# Nanobody mutations against a CopY family transcriptional regulator

The target is a CopY family transcriptional regulator from Bacillota.

Target sequence: MKRLPDAEFEIMKAVWKSQPPVSTNEIIAMLDSDKHWKPQTVLTLLVRLIERDFLTSEKVGRERTYTPLITEEMYLQSETEQFLGKHYNNSLVGLVNTLYKGGDISDEDIDDLKDWLSKRE

Starting nanobody, numbered sequentially rather than by an antibody scheme: QVQLQESGGGLVQPGGSLRLSCAASGFTSSILLQRWYRQAPGEEREFVAFIVVANGATNYADSVKGRFTISRDNGKNTLYLQMNSLKPEDTAVYFCVAHIFGRPDSWGQGTQVTVSS

Predicted complex (target, then binder):
């Protein structure tokens, strides 16, 4: 599964937050207004997402609606695996250490991780 | 690569019910979505319903909402269409279709449904 360009990822985030099937107008309404999304741009990106097998569409009645084929969980799992492999040689401890030293995760987050690990089978 | 076989079609009276089945074989793990289409004589193919494999999301044509239910047994790779309150207008050949990651759709041969008194 290939990484999505940023604009396509923003559209997928809107679709994943919605209750599919969703119309183009519903998708536009959920997008960040600070980026001034043009409807023609959104339509072009929706076509690309269909070509990438992230979405399907169907005309039901008078409007075209979109449904995700790939869940957010499936995408993030694929992205995390590729990121960890490419940049950390599959070292989970390496990634966690980088985040901790950068201030992106706290001592409480580390304690939560310890607790999760102690409960696994 | 994916083969589809429909079954369960037949002759039924108006108001009756039928359950269509579609068994998938081959590289079925690459199926993202399955659809039912139908085609009456002299008409174009009409979308009936779809179901997304990953999340179970469904969609229906307005003409069948409330009467038809699409479902899938992912363990058996079998798609179903439960058709209730059948009308003569539902008479058609029903096709099972699989949308496959990165490949053209696979189509079944179709199964005839006839609703007549």
């Amino acid at each position: 599964m290939k990484r999505l360009p940023d604009a396509e990822f923003e559209i997928m985030k809107a679709v994943w937050k919605s209750q599919p099937p969703v119309s183009t107008n519903e998708i536009i309404a959920m997008l960040d207004s600070d980026k001034h999304w043009k409807p023609q741009t959104v339509l072009t990106l929706l076509v690309r997402l269909i070509e990438r097998d992230f979405l399907t569409s169907e005309k039901v009645g008078r409007e075209r609606t979109y449904t995700p084929l790939i869940t957010e969980e499936m995408y993030l799992q694929s992205e995390t695996e590729q990121f960890l492999g490419k940049h950390y040689n599959n070292s989970l401890v390496g990634l966690v250490n980088t985040l901790y030293k950068g201030g992106d995760i706290s001592d409480e987050d580390i304690d939560d991780l310890k607790d999760w690990l102690s409960k696994r089978e | 690569q994916v083969q589809l076989q429909e079954s369960g079609g037949g002759l039924v009276q108006p108001g009756g019910s039928l359950r269509l089945s579609c068994a998938a074989s081959g590289f079925t793990s690459s199926i993202l979505l399955q659809r039912w289409y139908r085609q009456a004589p002299g008409e174009e193919r009409e979308f009936v319903a779809f179901i997304v494999v990953a999340n179970g999301a469904t969609n229906y044509a307005d003409s069948v909402k409330g009467r038809f239910t699409i479902s899938r047994d992912n363990g058996k790779n079998t798609l179903y269409l439960q058709m209730n309150s059948l009308k003569p207008e539902d008479t058609a050949v029903y096709f099972c279709v699989a949308h496959i990651f990165g490949r053209p759709d696979s189509w079944g041969q179709g199964t005839q449904v006839t609703v007549s008194s």

All structures and binding changes here are computational predictions, and none has been checked by measurement.

## L32R

The starting nanobody is the reference until a candidate improves on it. What happens when L32, in its CDR1, becomes arginine?

Predicted binding is weaker. L32 rests against target D53 and L69. Arginine forms a salt bridge with D53 and a hydrogen bond to its backbone, but leaves L69. Binder H99 gains packing on D53, while binder G102 loses its backbone hydrogen bond to that residue. The new interactions apparently do not repay the losses.

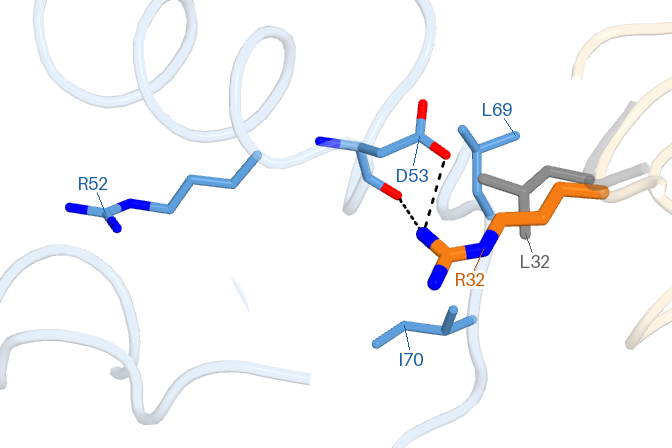
L32R near target R52, D53, L69 and I70, with the old side chain gray, the new one orange and target residues blue. Throughout, dashed lines are the polar contacts of just the one model drawn; only those that persist from model to model count as bonds in the text.

## A54I

How does the binder respond to isoleucine in place of A54 in CDR2?

This candidate is expected to be a much weaker binder. The methyl group of A54 sits against target M74, whereas the isoleucine candidate cannot be placed reliably on the target. Both side chains are nonpolar, so the likely difficulty is too little room for a larger, branched group.

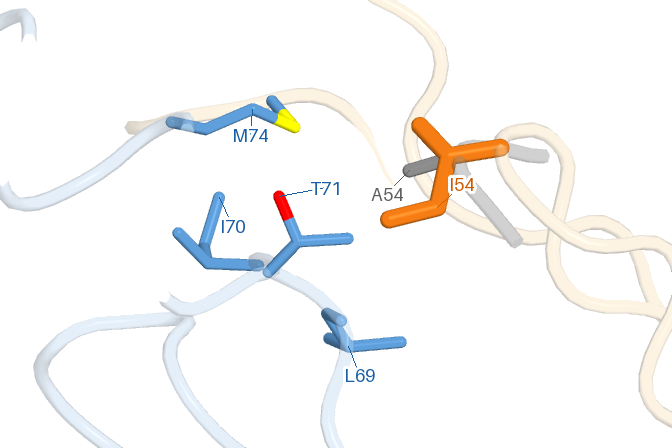
A54I beside target L69, I70, T71 and M74.

## V52M

What follows from exchanging the CDR2 valine at position 52 for methionine?

The mutation is predicted to weaken binding greatly. V52 makes a hydrophobic contact with target L69, and no dependable complex emerges with methionine. A compact side chain may fit here where a longer, flexible one does not.

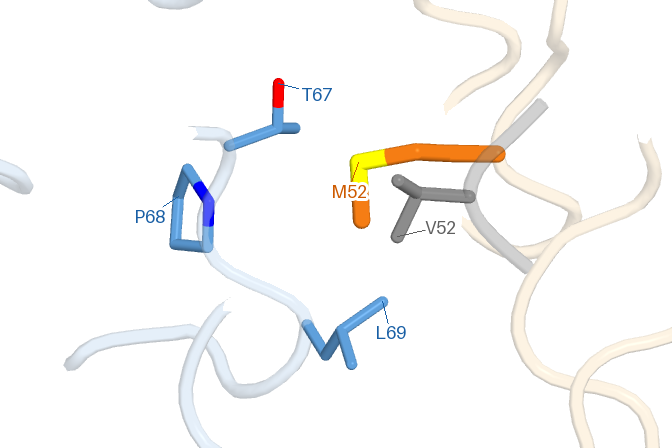
V52M with target T67, P68 and L69.

## L33K

What does a positive charge do at CDR1 position 33, where leucine becomes lysine?

Predicted binding is far weaker. L33 lies against target T56 and L69, but with lysine the binding arrangement is uncertain. One possibility is that the new charge sits poorly near binder R35, itself positive, which hydrogen-bonds to target T56 and forms a salt bridge with target E58.

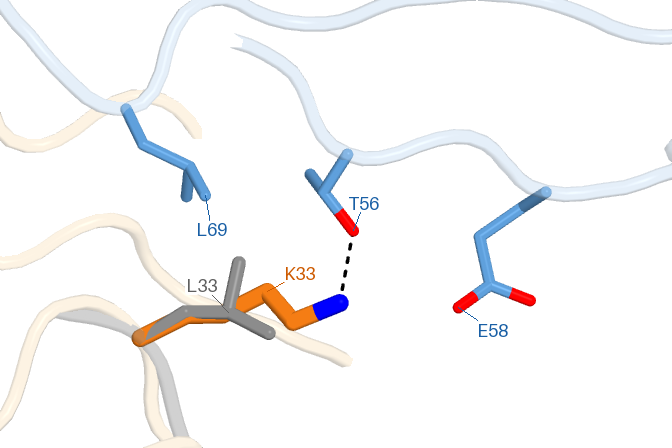
L33K alongside target T56, E58 and L69.

## F50L

How does leucine compare with phenylalanine at position 50 of CDR2?

It is predicted to weaken binding sharply. F50 spreads across target T56, E58 and T67, and the leucine candidate has no trustworthy bound structure. Leucine is still hydrophobic, but probably cannot cover the same surface as a broad, flat ring.

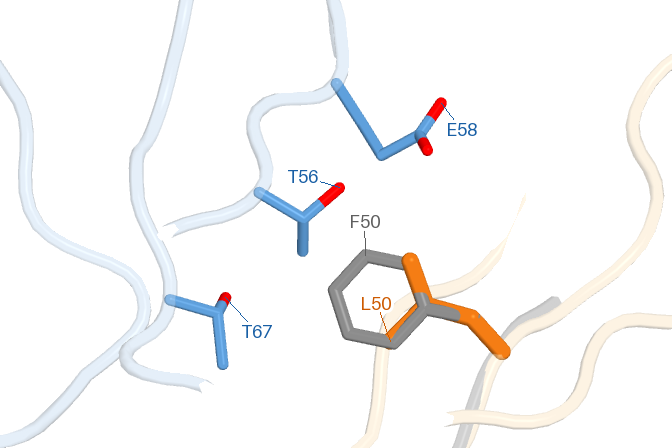
F50L with target T56, E58 and T67.

## G102F

What is the effect of replacing G102 in CDR3 with phenylalanine?

The candidate is expected to be a weaker binder. Both residues make a backbone hydrogen bond to target D53, and the ring adds no contact, so the contacts do not explain the result. Glycine may allow a loop shape that is harder for phenylalanine to adopt.

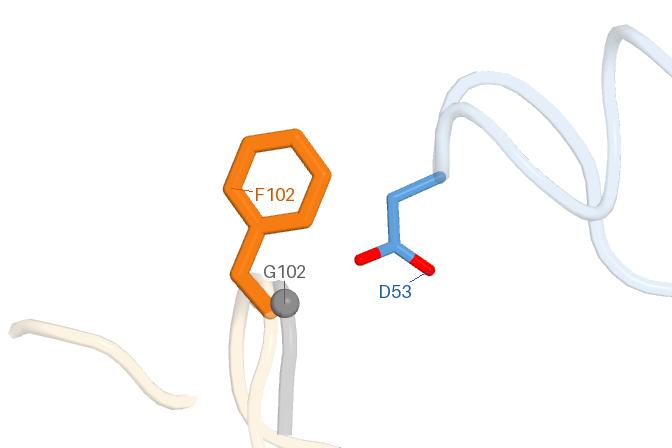
G102F next to target D53.

## L33I

Does it matter whether CDR1 position 33 holds leucine or isoleucine?

Predicted binding is about the same, and the reference keeps leucine. Isoleucine preserves the packing against target T56 and L69, while binder H99 picks up packing against target D53. The position seems to tolerate a shift in side-chain branching.

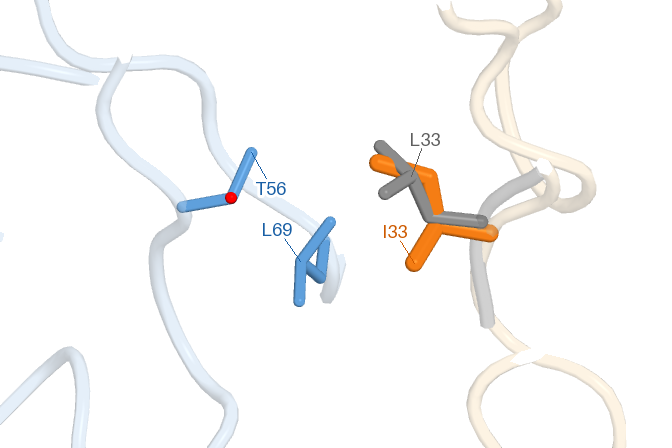
L33I beside target T56 and L69.

## F50I

What happens when isoleucine takes the place of F50 in CDR2?

Predicted binding is much weaker. The ring's contacts with target T56, E58 and T67 give way to a complex too uncertain to interpret. Since leucine fares similarly, hydrophobicity alone appears insufficient, and the size or flatness of the ring probably matters.

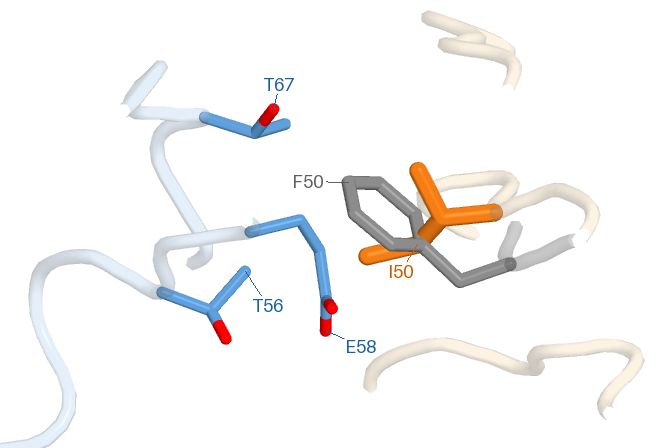
F50I near target T56, E58 and T67.

## N55S

What comes of shortening the CDR2 asparagine at position 55 to serine?

This mutation is predicted to strengthen binding, and the candidate becomes the reference. N55 only grazes target P68 and T71, and serine retains just a faint contact with T71. No new interaction appears, so the contacts leave the gain unexplained.

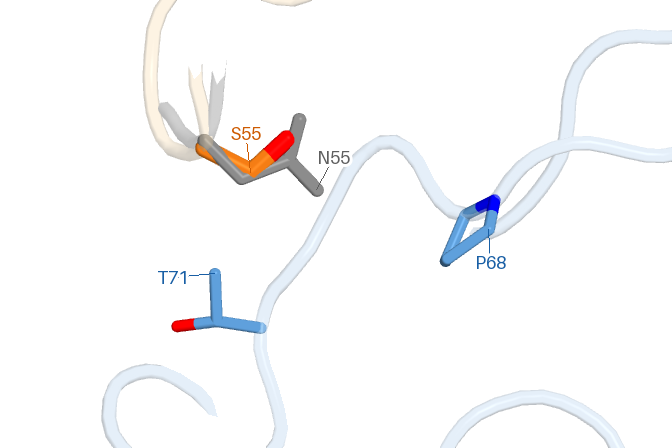
N55S with target P68 and T71.

## A57I and F101A

How does the binder fare with both A57I in CDR2 and F101A in CDR3?

Predicted binding is stronger, and both mutations enter the reference. A57 scarcely reaches target T67, whereas isoleucine settles against target P20, T67 and P68. Binder N59 also gains packing on target P21. Meanwhile, trimming F101 to alanine removes most of its contact with target D53.

Added nonpolar contact around the prolines is a plausible benefit, but the mutations arrive together and neither can take the credit alone.

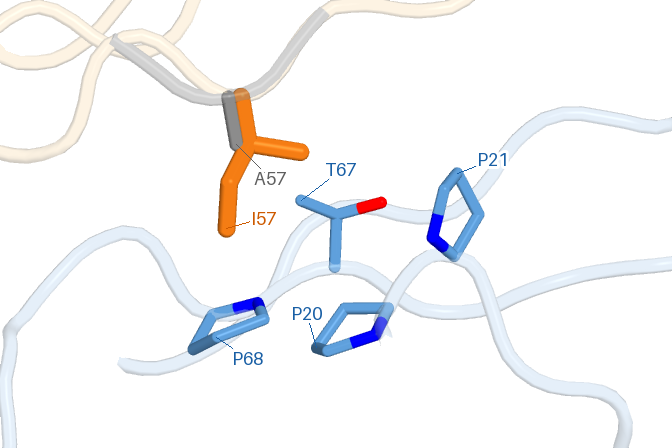
A57I among target P20, P21, T67 and P68.

## V52H and A101R

What results from combining V52H in CDR2 with A101R in CDR3?

The pair is predicted to weaken binding greatly. In the reference, V52 leans on target L69 and A101 just brushes target D53, but the candidate yields no reliable placement. A bulkier, more polar histidine may suit L69 poorly, in keeping with the size limit suggested by V52M. The arginine could also be responsible.

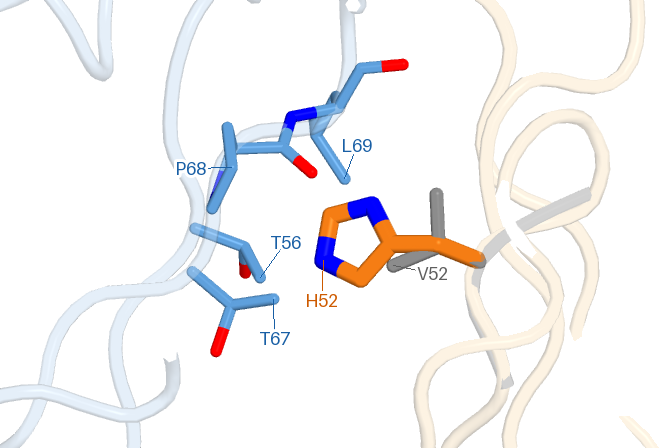
V52H, overlaid on the earlier design's pose, with target T56, T67, P68 and L69.

## N59F

What does phenylalanine do in place of N59 in CDR2?

It is expected to make a weaker binder. Asparagine contacts target P21, and phenylalanine keeps that contact while extending to target E58 and V60. The ring might disturb the surroundings of charged E58, the partner of binder R35, although no lost interaction confirms this. Touching more of the target is not necessarily an advantage.

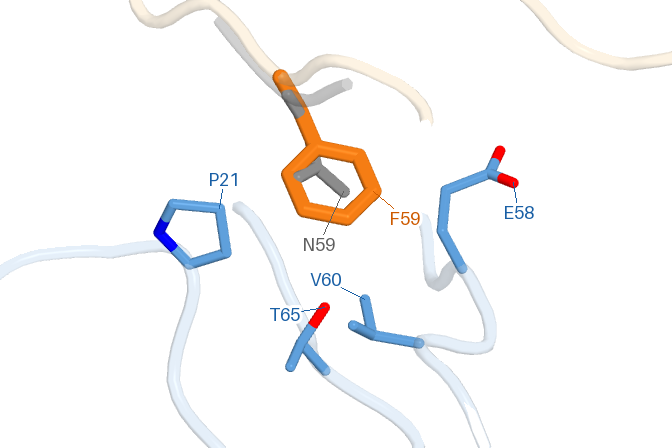
N59F near target P21, E58, V60 and T65.

## S55N

What happens if CDR2 position 55 returns from serine to asparagine?

Predicted binding is essentially unchanged, so serine stays. S55 lightly touches target T71, while asparagine now hydrogen-bonds to the backbone of target P68. Serine's earlier advantage does not show with A57I and F101A present, which suggests that the preference depends on the rest of the binder.

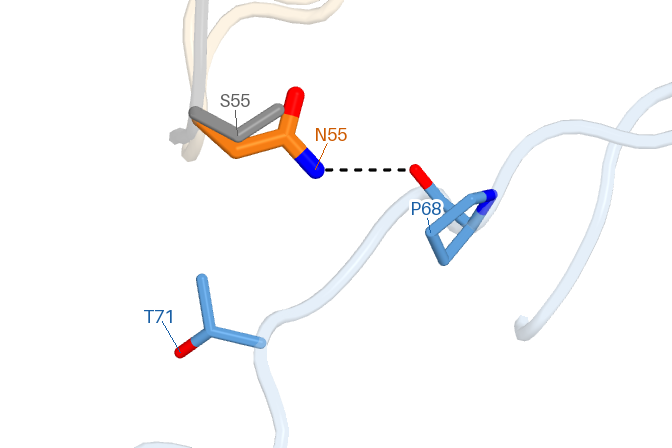
S55N beside target P68 and T71.

## L32I

How does isoleucine compare with leucine at CDR1 position 32?

The two are predicted to bind about equally, and leucine remains. In this reference L32 lies against target D53. Isoleucine contacts target L69 instead, while binder H99 gains packing on D53. This looks like an even trade of contacts.

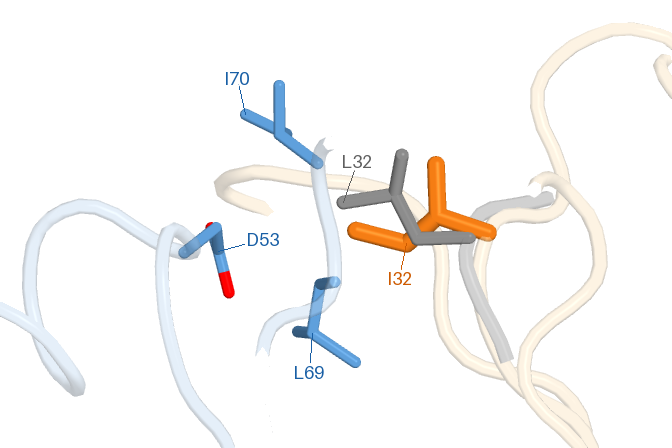
L32I with target D53, L69 and I70.

## L33E

What does a negative charge do at CDR1 position 33, where leucine becomes glutamate?

Predicted binding is stronger, making this candidate the reference. Before the mutation, L33 contacts only target L69. Glutamate keeps that contact, packs against target T56 and hydrogen-bonds to it. Binder R35 also gains a hydrogen bond to the backbone of target S57.

Glutamate's methylene groups can supply packing while its carboxylate accepts a hydrogen bond, and its charge may help position R35. That reading fits the other variants, since isoleucine offers only packing and lysine brings the opposite charge.

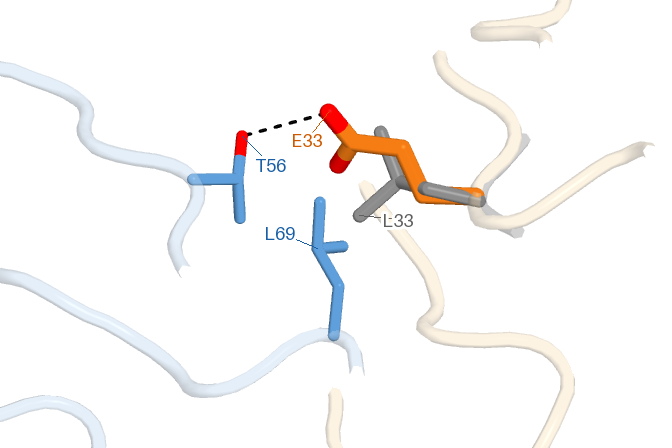
L33E alongside target T56 and L69.

## I57V

What is the effect of trimming I57 in CDR2 to valine?

Predicted binding holds roughly steady, and the reference retains isoleucine. Here I57 touches target P20 and T67, while the shorter valine keeps only T67. The reach to P20 therefore seems dispensable.

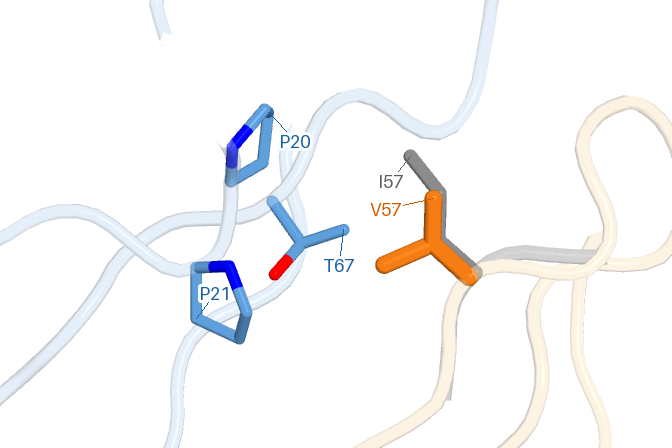
I57V near target P20, P21 and T67.

## I100L and R103G

What follows when I100L and R103G are made together in CDR3?

The candidate is expected to bind about as well as the reference, and neither mutation is kept. Neither I100 nor R103 has a consistent contact with the target. Afterwards, L100 only skims target D53 and G103 still has no lasting contact, as might be expected of positions outside the main interface.

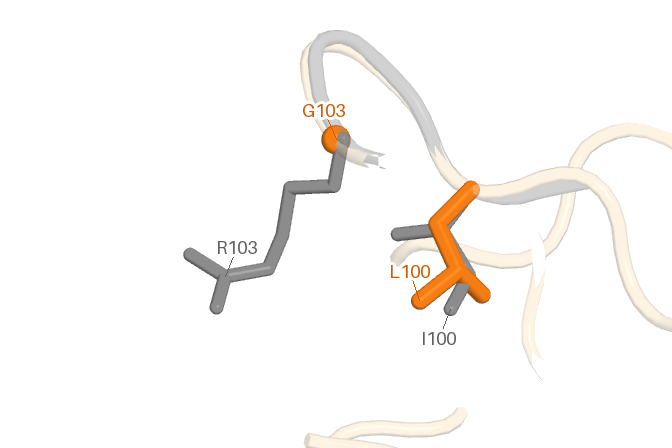
I100L and R103G, with no target residue close enough to be drawn.

## The resulting design

The best design carries L33E, N55S, A57I and F101A. Its predicted binding is far stronger than that of the starting nanobody, and its interface is modelled with confidence.

Final sequence: QVQLQESGGGLVQPGGSLRLSCAASGFTSSILEQRWYRQAPGEEREFVAFIVVASGITNYADSVKGRFTISRDNGKNTLYLQMNSLKPEDTAVYFCVAHIAGRPDSWGQGTQVTVSS

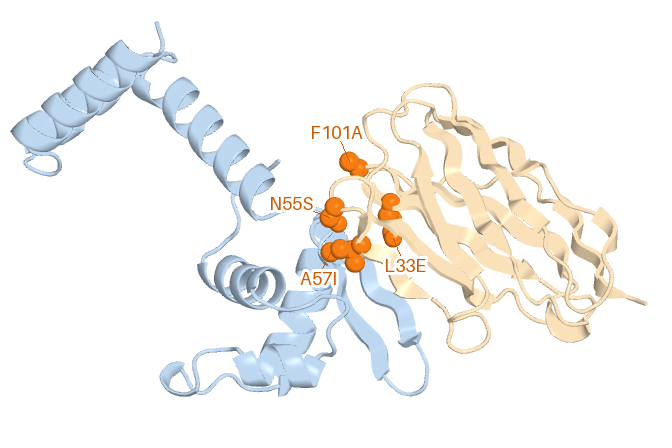
The whole final complex, with the target pale blue, the binder pale orange and side chains that differ from the start as orange spheres.

## What this target wants from a binder

The predictions favor a polar network around target T56, S57 and E58, supplied by binder E33 and R35. Aromatic packing accompanies it, with binder F50 against target T56 and T67 and framework F47 against target E58. R35 and F47 are never varied, so their roles rest on modelled contacts alone.

Elsewhere the predictions favor nonpolar side chains of matching size: leucine or isoleucine at binder position 32, valine at 52 against target L69, alanine at 54 against target M74, and isoleucine or valine at 57 against target T67. Binder N59 covers target P21, while binder H99 and the backbone of G102 hydrogen-bond to target D53.

The changes to avoid in the binder, according to these predictions, are arginine at 32, lysine at 33, an aliphatic replacement for F50, extra bulk at 52 or 54, and phenylalanine at 59 or 102.